# Antibody recognition of small nuclear ribonucleoprotein E

The target was small nuclear ribonucleoprotein E from Eumalacostraca: MSYAGKPKVQKVMVQPINLIFRYLQSRARVQVWLYENQNLRIEGHIIGFDEYMNVMLDQAEEVHMKKGTRKTVGRILLKGDNITLIQNSNPEIDVSGGL

The starting antibody Fv, with heavy (HC) and light (LC) chains each numbered sequentially, was: VH: QVQLVQSGAEVKKPGSSVKVSCKASGGTLSKSTIGWVRQAPGQGLEWVGSVIFFIGGANYARKFQGRVTITADKSSNIAYMELTSLRFEDTAVYYCARLYRSKNYRMYSLEGLYFDVWGQGTTVTVSS VL: QSALTQPPSASGSPGQSVTISCTGTYNDIGRNDYVSWYQQHAGKVPKLMIFEVSKRPSGVPDRFSGSKSGNTASLTVSGLQAEDEADYYCSSYANPDNPGVFGGGTKLTVL

Predicted complex (target, then binder):
């Protein structure tokens, strides 16, 4: 897909949306970093998203970084404004880089 | 209320390309996914690919990877499917259809969709 | 070859019930409720009859019903009528590698 024109606001939206679409398409298991909680990450498969960067995860787990524990939470919705970073949970496979 | 109207029948030679259009009337496709399904004479339905209209993200059946391009023109409310390097076995009726999902809070998704509105079909005949 | 297996034909007399099966994988059918069914009369475009396993769109008679057990979905047509004679396809939109997978179709004959 070529980025024709000068859509500064759409350029920001297109970059995150295109990455999320690629994760959706590949069913990659992603790790999601949360804005206001550095101890908790969420892992899961993206099964849906919207234009506000809200994402639906399936087979999701809470990953408690200090304790080193995991808790299965199933299917959840993460609000886009709480997301700092989305990455492949196996970074050796994801060559697309960060946002 | 949405109706999908496709471009007319095509007769093509092997090795050429075809581009079929699918225009919505009575509504917009902006929150929709448009799928393409073909049916060879006397055969069943076969998914070709789809496009999430708003973002232009496309997904293709593995069989067609490399020969098909599916696009969306948001300004005209038209989706396109282009198939290249045509073969005799590409002779079929090509349908566009709207893919819809009732459960996931109006999210874009590649699962849990169903084909709720169908175009009239475009017959593509590949012959020498 | 279709990833979803349907019988190639089914038949019944007017007033009877006929059930058409659709068998796939856990990921295509068993895991989620994403099965849909389509009716296609000869020379016509397909029409959605059932979505999300068992839901009917507006305008589809309640004699068309759907269900699922394990990796097998079923379409049941009760009170069979002459106009039900058509091809029926199951579909599952559940696998990102091939998300619009269809069954091979079942020709339903009303005797």
């Amino acid at each position: 897909m070529s980025y024709a024109g000068k859509p500064k606001v759409q350029k920001v939206m297109v970059q995150p949306i295109n990455l999320i679409f690629r994760y959706l398409q590949s069913r990659a298991r992603v790790q999601v970093w949360l804005y206001e909680n550095q101890n908790l990450r969420i892992e899961g498969h993206i099964i849906g998203f919207d234009e506000y960067m809200n994402v639906m995860l399936d087979q999701a787990e809470e990953v408690h970084m200090k304790k080193g524990t995991r808790k299965t939470v199933g299917r959840i919705l993460l609000k886009g404004d709480n997301i700092t970073l989305i990455q492949n949970s196996n970074p050796e496979i994801d060559v697309s880089g960060g946002l | 209320q949405v109706q999908l109207v496709q471009s007319g029948a095509e007769v093509k030679k092997p090795g050429s390309s075809v581009k079929v259009s699918c225009k919505a009337s009575g509504g917009t496709l902006s929150k929709s996914t448009i799928g393409w399904v073909r049916q060879a004479p006397g055969q069943g339905l076969e998914w070709v690919g789809s496009v999430i209209f708003f973002i232009g993200g496309a997904n293709y059946a593995r069989k067609f990877q490399g020969r098909v391009t599916i696009t969306a023109d948001k300004s005209s409310n038209i989706a396109y499917m282009e198939l290249t390097s045509l073969r005799f076995e590409d002779t079929a009726v090509y349908y566009c259809a709207r893919l819809y999902r009732s459960k996931n809070y109006r999210m874009y998704s590649l699962e849990g969709l169903y084909f709720d509105v169908w175009g009239q079909g475009t017959t593509v005949t590949v012959s020498s | 070859q279709s990833a979803l297996t349907q019988p190639p034909s089914a038949s019944g007399s007017p007033g009877q019930s006929v059930t058409i099966s659709c068998t796939g994988t856990y990921n295509d059918i068993g895991r989620n409720d994403y099965v849909s069914w389509y009716q296609q009369h000869a020379g016509k475009v397909p029409k959605l009859m059932i979505f999300e396993v068992s839901k009917r769109p507006s305008g589809v008679p309640d004699r068309f019903s759907g269900s699922k057990s394990g990796n097998t979905a079923s379409l049941t047509v009760s009170g069979l009528q002459a106009e039900d004679e058509a091809d029926y396809y199951c579909s599952s939109y559940a696998n990102p590698d091939n998300p619009g997978v269809f069954g091979g179709g079942t020709k339903l004959t009303v005797l």

Nothing was measured in a laboratory: every structure was computed, and every effect was judged from a model's prediction of the interface.

## The second and third HC loops

The first candidate changed HC glycine 57 to lysine and HC methionine 107 to leucine, and was predicted to bind more tightly. Where glycine had only grazed the target's helix, HC Lys57 lay against Phe21 and hydrogen-bonded to Asn18. HC Leu107 covered less of the target than methionine, but kept Gly48, Phe49 and Met56. New hydrogen bonds also joined HC Tyr108 to target Glu51 and LC Tyr34 to target Arg75. Either mutation could have driven the gain, and both entered the working design. (Residues without an HC or LC label belong to the target.)

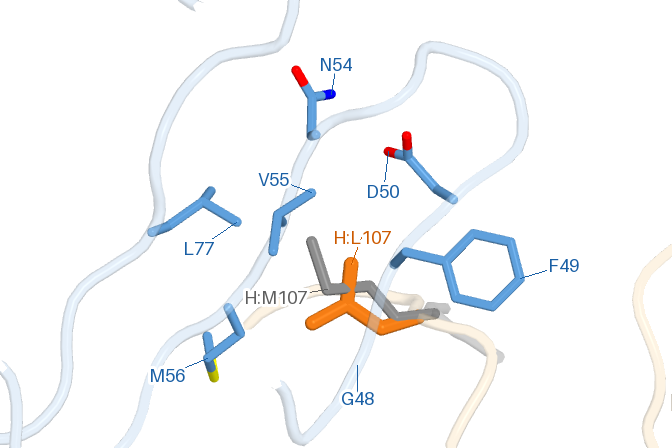
HC methionine 107 to leucine near target Gly48, Phe49 and Met56, with the old side chain gray, the new one orange and the target blue. These views use one predicted model apiece and draw its polar contacts as dashes; the text goes by what most predictions agree on, which may be fewer bonds.

Mutating HC tyrosine 105 to phenylalanine and HC glutamate 111 to aspartate made binding far less likely, by the model. Without its hydroxyl, position 105 gave up hydrogen bonds to Asp50 and Asn54 and shifted from Leu77 to Met56. HC Asp111 lost glutamate's salt bridge to Arg27 and its packing on Ile47, probably because it was too short. Both mutations were dropped.

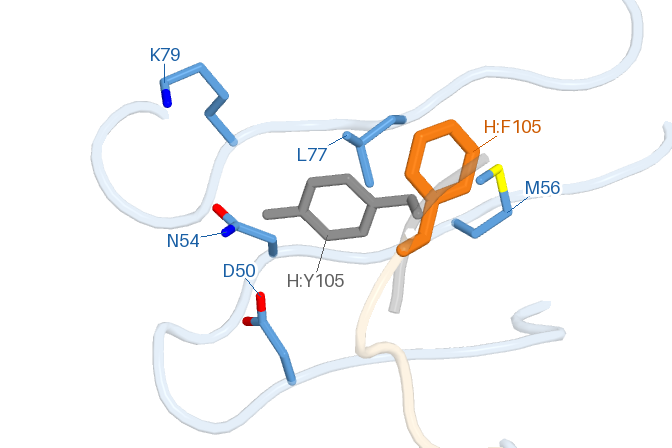
HC tyrosine 105 to phenylalanine, with target Asp50, Asn54, Met56 and Leu77.

A candidate combining HC lysine 57 to alanine, HC tyrosine 105 to glycine and HC tyrosine 108 to phenylalanine was predicted to bind more weakly than the working design. Each mutation removed hydrogen bonding: to Asn18, to Asp50 and Asn54, and to Glu51, respectively. HC Phe108 kept the ring packing and the backbone bond to Phe49, which may have limited the damage.

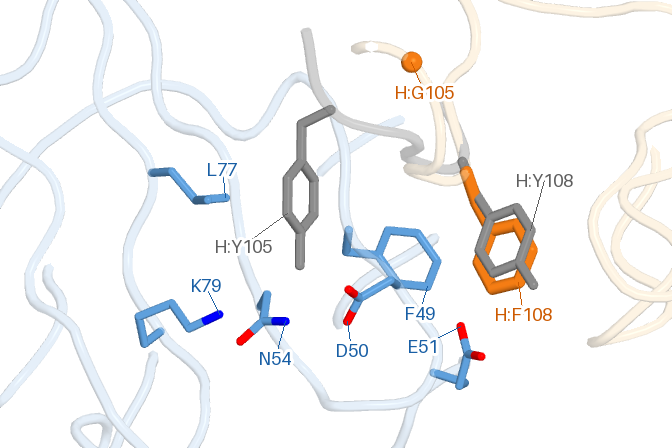
HC tyrosine 108 to phenylalanine and HC tyrosine 105 to glycine, with target Phe49, Asp50, Glu51 and Asn54.

With HC alanine 58 to isoleucine and HC tyrosine 105 to glutamate, predicted binding was much weaker. HC Ile58 only brushed Phe21 and Gln25, as alanine had, and HC Glu105 made no lasting contact in place of tyrosine's. The contacts did not show which mutation was responsible.

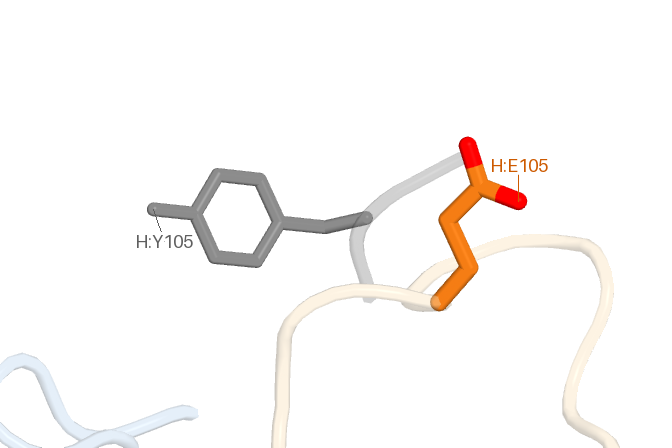
HC tyrosine 105 to glutamate, with the old binder laid onto the new pose and no target residue close enough to draw.

## Contacts from both chains

The next candidate carried HC alanine 58 to leucine, HC tyrosine 108 to serine and LC arginine 31 to lysine. By the model, it was far less likely to bind, and it could not be placed reliably on the target. Serine removed the ring that had rested on Phe49 and Asp50, a plausible cause, while LC Lys31 retained the positive charge that had sat near Arg27.

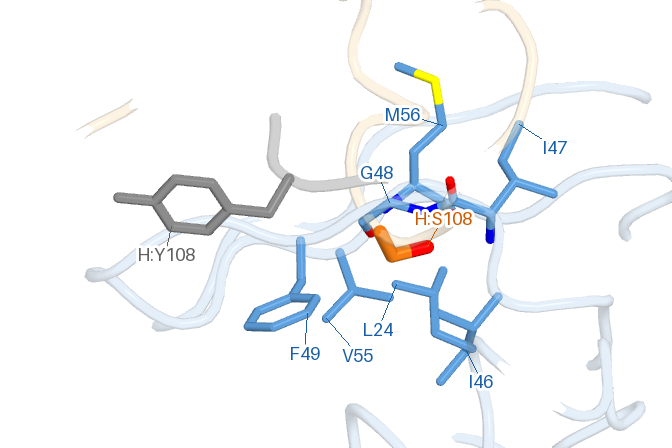
HC tyrosine 108 to serine, laid onto the earlier pose, with target Ile47, Gly48 and Phe49.

HC leucine 107 to threonine, paired with LC tyrosine 34 to aspartate, also sharply lowered the modelled chance of binding. No dependable pose emerged. Threonine was probably too small and polar for the patch around Phe49 and Met56. Aspartate could in principle attract Arg75, but lacked the reach of the tyrosine that had bonded to it.

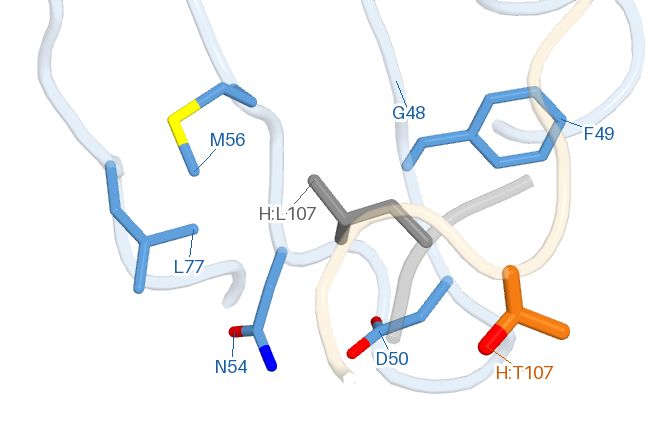
HC leucine 107 to threonine, with target Gly48, Phe49, Asp50 and Met56.

Changing HC lysine 57 to phenylalanine and HC tyrosine 108 to histidine gave much weaker predicted binding. HC Phe57 spread over Ile17, Asn18 and Phe21 but could not hydrogen-bond to Asn18. HC His108 held Phe49 and Asp50 but lost the bond to Glu51, and the link from LC Tyr34 to Arg75 disappeared. The added packing apparently did not compensate.

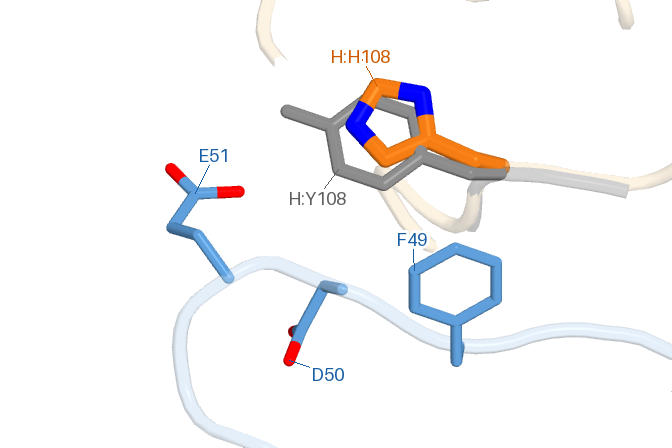
HC tyrosine 108 to histidine, with target Phe49, Asp50 and Glu51.

HC leucine 110 to aspartate, HC glutamate 111 to aspartate and LC aspartate 97 to asparagine together left the Fv far less likely to bind, by the model, with its position uncertain. HC Leu110 had nestled against Phe21, Leu24 and Gln25, a largely nonpolar surface where burying a carboxylate would be costly. Position 111 was again shortened, while LC Asp97 had merely skimmed Gln25.

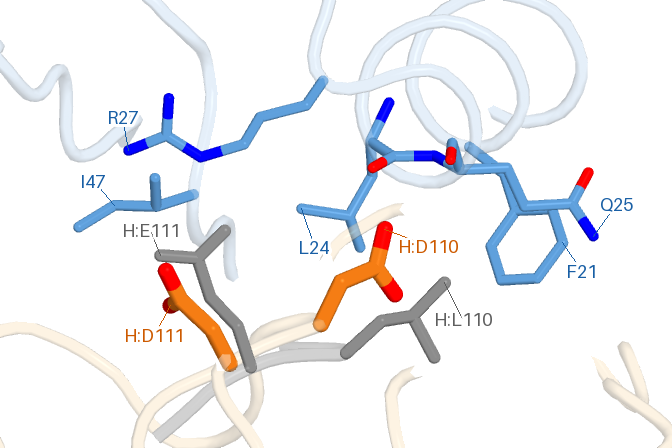
HC leucine 110 and glutamate 111, each to aspartate, laid onto the earlier pose, with target Phe21, Leu24, Gln25, Arg27 and Ile47.

## HC positions 101 and 107

A candidate with HC lysine 57 to alanine, HC arginine 101 to lysine and HC leucine 107 to phenylalanine was predicted to bind much more weakly. HC Ala57 lost Asn18, and HC Lys101 made no steady contact where arginine had been near the like-charged Arg75. HC Phe107 reached Asn54 and Leu77 but left Gly48. Its bulk may have displaced the loop, since HC Tyr108 lost its bond to Glu51 and HC Glu111 slipped off Ile47.

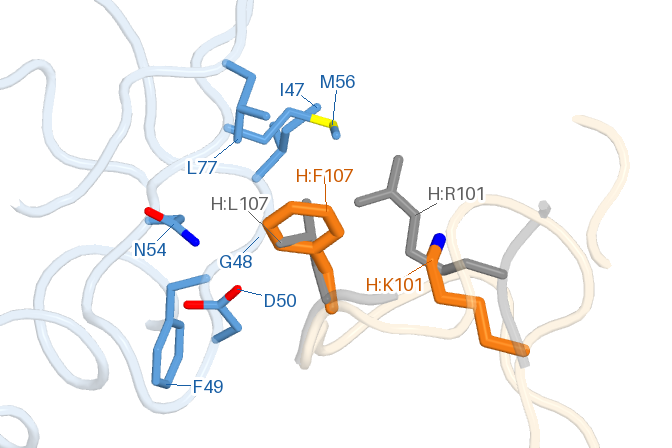
HC leucine 107 to phenylalanine and HC arginine 101 to lysine, with target Gly48, Phe49, Asn54, Met56 and Leu77.

Pairing HC arginine 101 to lysine with HC leucine 107 to methionine made binding less likely, by the model. Methionine regained Asn54 and Leu77 while releasing Asp50, and lysine again found no partner. Broader contact and the removal of an apparent repulsion had not helped. Leucine may have fitted better, or arginine may have mattered in a way the contacts did not show.

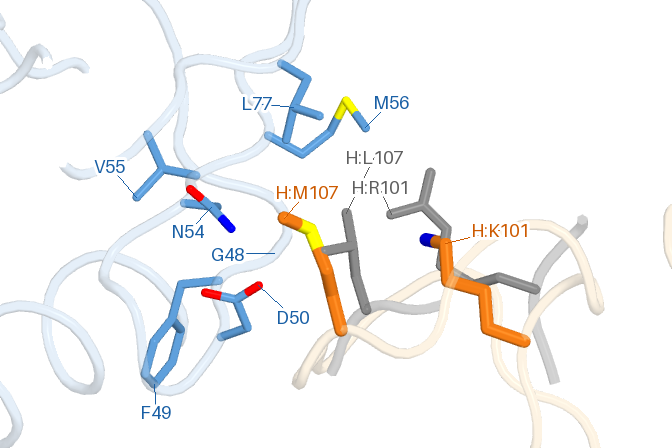
HC leucine 107 to methionine and HC arginine 101 to lysine, with target Gly48, Phe49, Asn54, Met56 and Leu77.

## The first HC loop and the LC loops

Predicted binding weakened greatly with HC lysine 31 to tyrosine, HC serine 109 to threonine and LC proline 96 to leucine. Tyrosine could not replace the salt bridge to Glu51, and losing the proline that lay against Gln25 may have loosened its loop. Threonine kept a hydroxyl like the one bonded to the Ile47 backbone. With no trustworthy pose, these effects could not be separated.

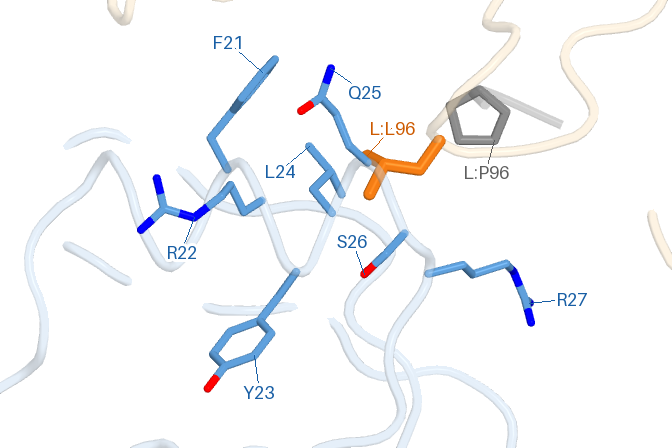
LC proline 96 to leucine, laid onto the earlier pose, with target Gln25, Ser26 and Arg27.

HC lysine 57 to tyrosine, LC tyrosine 34 to glutamine and LC proline 96 to leucine likewise made a candidate far less likely to bind, by the model. Its placement was unresolved. The mutations replaced the partners of Asn18, Arg75 and Gln25, and the recurrence of LC Leu96 cast suspicion on it without isolating it.

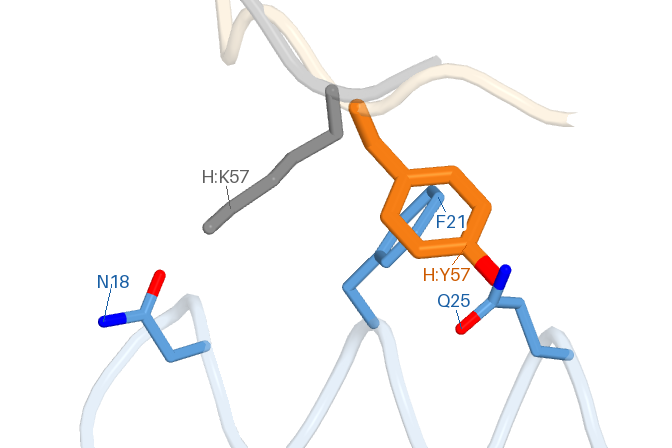
HC lysine 57 to tyrosine, laid onto the earlier pose, with target Asn18, Phe21 and Gln25.

The combination of HC lysine 31 to proline, HC leucine 107 to valine and HC tyrosine 108 to arginine was predicted to bind far more weakly, again without a settled pose. Proline removed the charge facing Glu51. Valine and arginine probably fitted the strand around Phe49 less well than a longer aliphatic side chain and a flat ring.

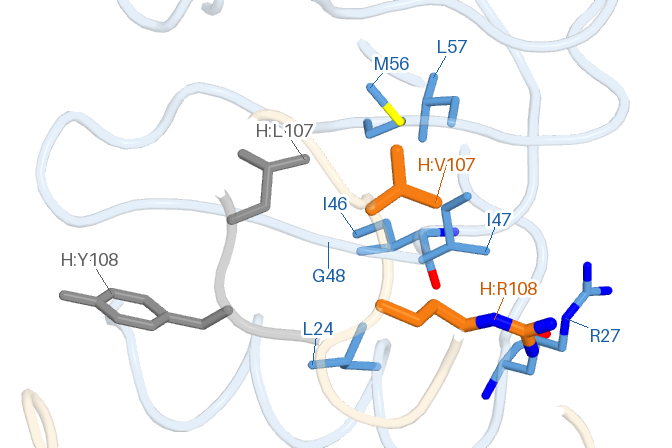
HC leucine 107 to valine and HC tyrosine 108 to arginine, laid onto the earlier pose, with target Ile47, Gly48 and Met56.

## In and around the third HC loop

With HC tyrosine 105 to aspartate and HC serine 109 to threonine, the Fv was more likely to bind, by the model, and both mutations joined the working design. HC Thr109 preserved serine's hydrogen bond to the Ile47 backbone. HC Asp105 made no steady contact, so tyrosine's bonds had been dispensable here. HC Glu111 lost its salt bridge to Arg27, but also its proximity to the like-charged Asp58. The contacts did not clearly explain the gain, though branched threonine may have stiffened the loop.

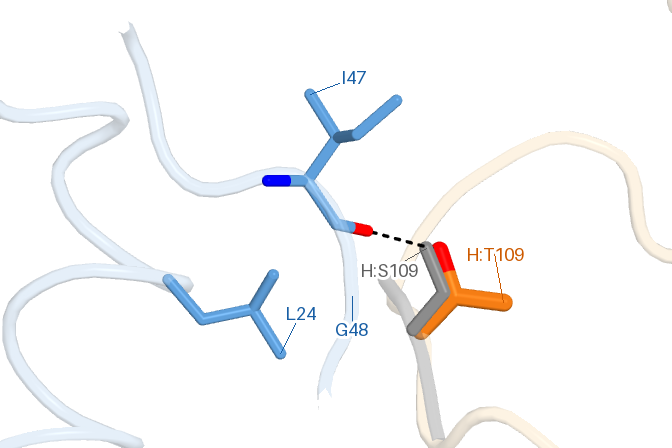
HC serine 109 to threonine, with target Leu24, Ile47 and Gly48.

HC phenylalanine 53 to valine, HC leucine 99 to valine and LC glycine 100 to valine gave tighter predicted binding, and all were kept. None of these positions held a steady target contact before or after, so the effect was presumably indirect, through loop shape. HC Ile52 gained packing on Phe49, HC Phe54 on Glu51 and HC Ile55 on Phe21. Meanwhile HC Lys31 lost its salt bridge, HC Leu107 left Asp50, and HC Thr109 lost its hydrogen bond.

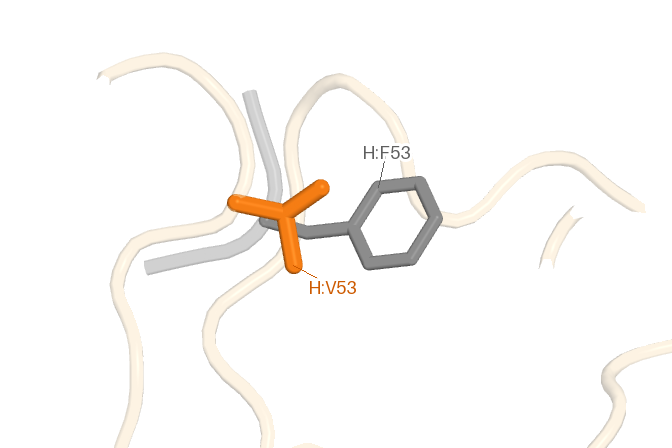
HC phenylalanine 53 to valine, with no target residue close enough to draw.

## What the target asked of a binder

That candidate was the best overall, with a confidently modelled interface and far tighter predicted binding than the start: VH: QVQLVQSGAEVKKPGSSVKVSCKASGGTLSKSTIGWVRQAPGQGLEWVGSVIVFIGKANYARKFQGRVTITADKSSNIAYMELTSLRFEDTAVYYCARVYRSKNDRLYTLEGLYFDVWGQGTTVTVSS VL: QSALTQPPSASGSPGQSVTISCTGTYNDIGRNDYVSWYQQHAGKVPKLMIFEVSKRPSGVPDRFSGSKSGNTASLTVSGLQAEDEADYYCSSYANPDNPVVFGGGTKLTVL

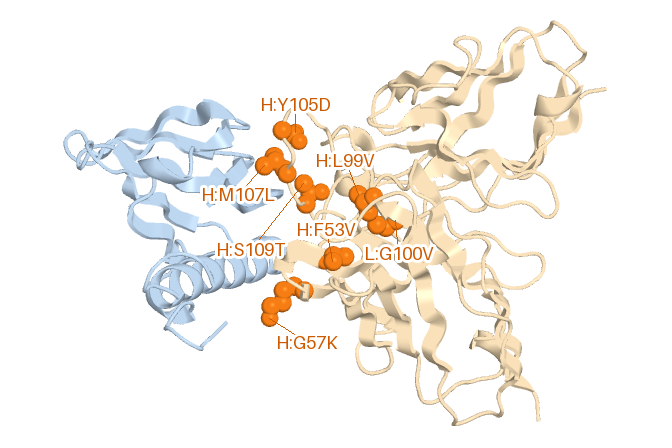
The final complex, with the target pale blue, the binder pale orange and side chains that differed from the start as orange spheres.

The predictions favored nonpolar cover for the target's helix and neighboring strand. HC Ile52 and HC Ile55 lay on Phe21 and Phe49, HC Leu110 on Phe21 and Leu24, and HC Leu107 on Gly48, Phe49 and Met56, with HC Lys57 also against Phe21. Tyrosine suited HC 108, offering a ring for packing, a backbone bond to Phe49 and a hydroxyl for Glu51.

Around this core they favored polar partners with enough reach. In the final model HC Glu111 again formed a salt bridge with Arg27, and HC Arg101 formed one with Glu51. HC Asn59 hydrogen-bonded to Gln25, and LC Tyr34 to Arg75. HC 105 needed no direct contact.

The predictions argued against aspartate at HC 110 or 111, smaller or aromatic residues at HC 107, rings at HC 57, larger residues at HC 58, and replacing HC Arg101, HC Tyr108, LC Tyr34 or LC Pro96. Because every candidate combined mutations, each of these preferences remained an inference.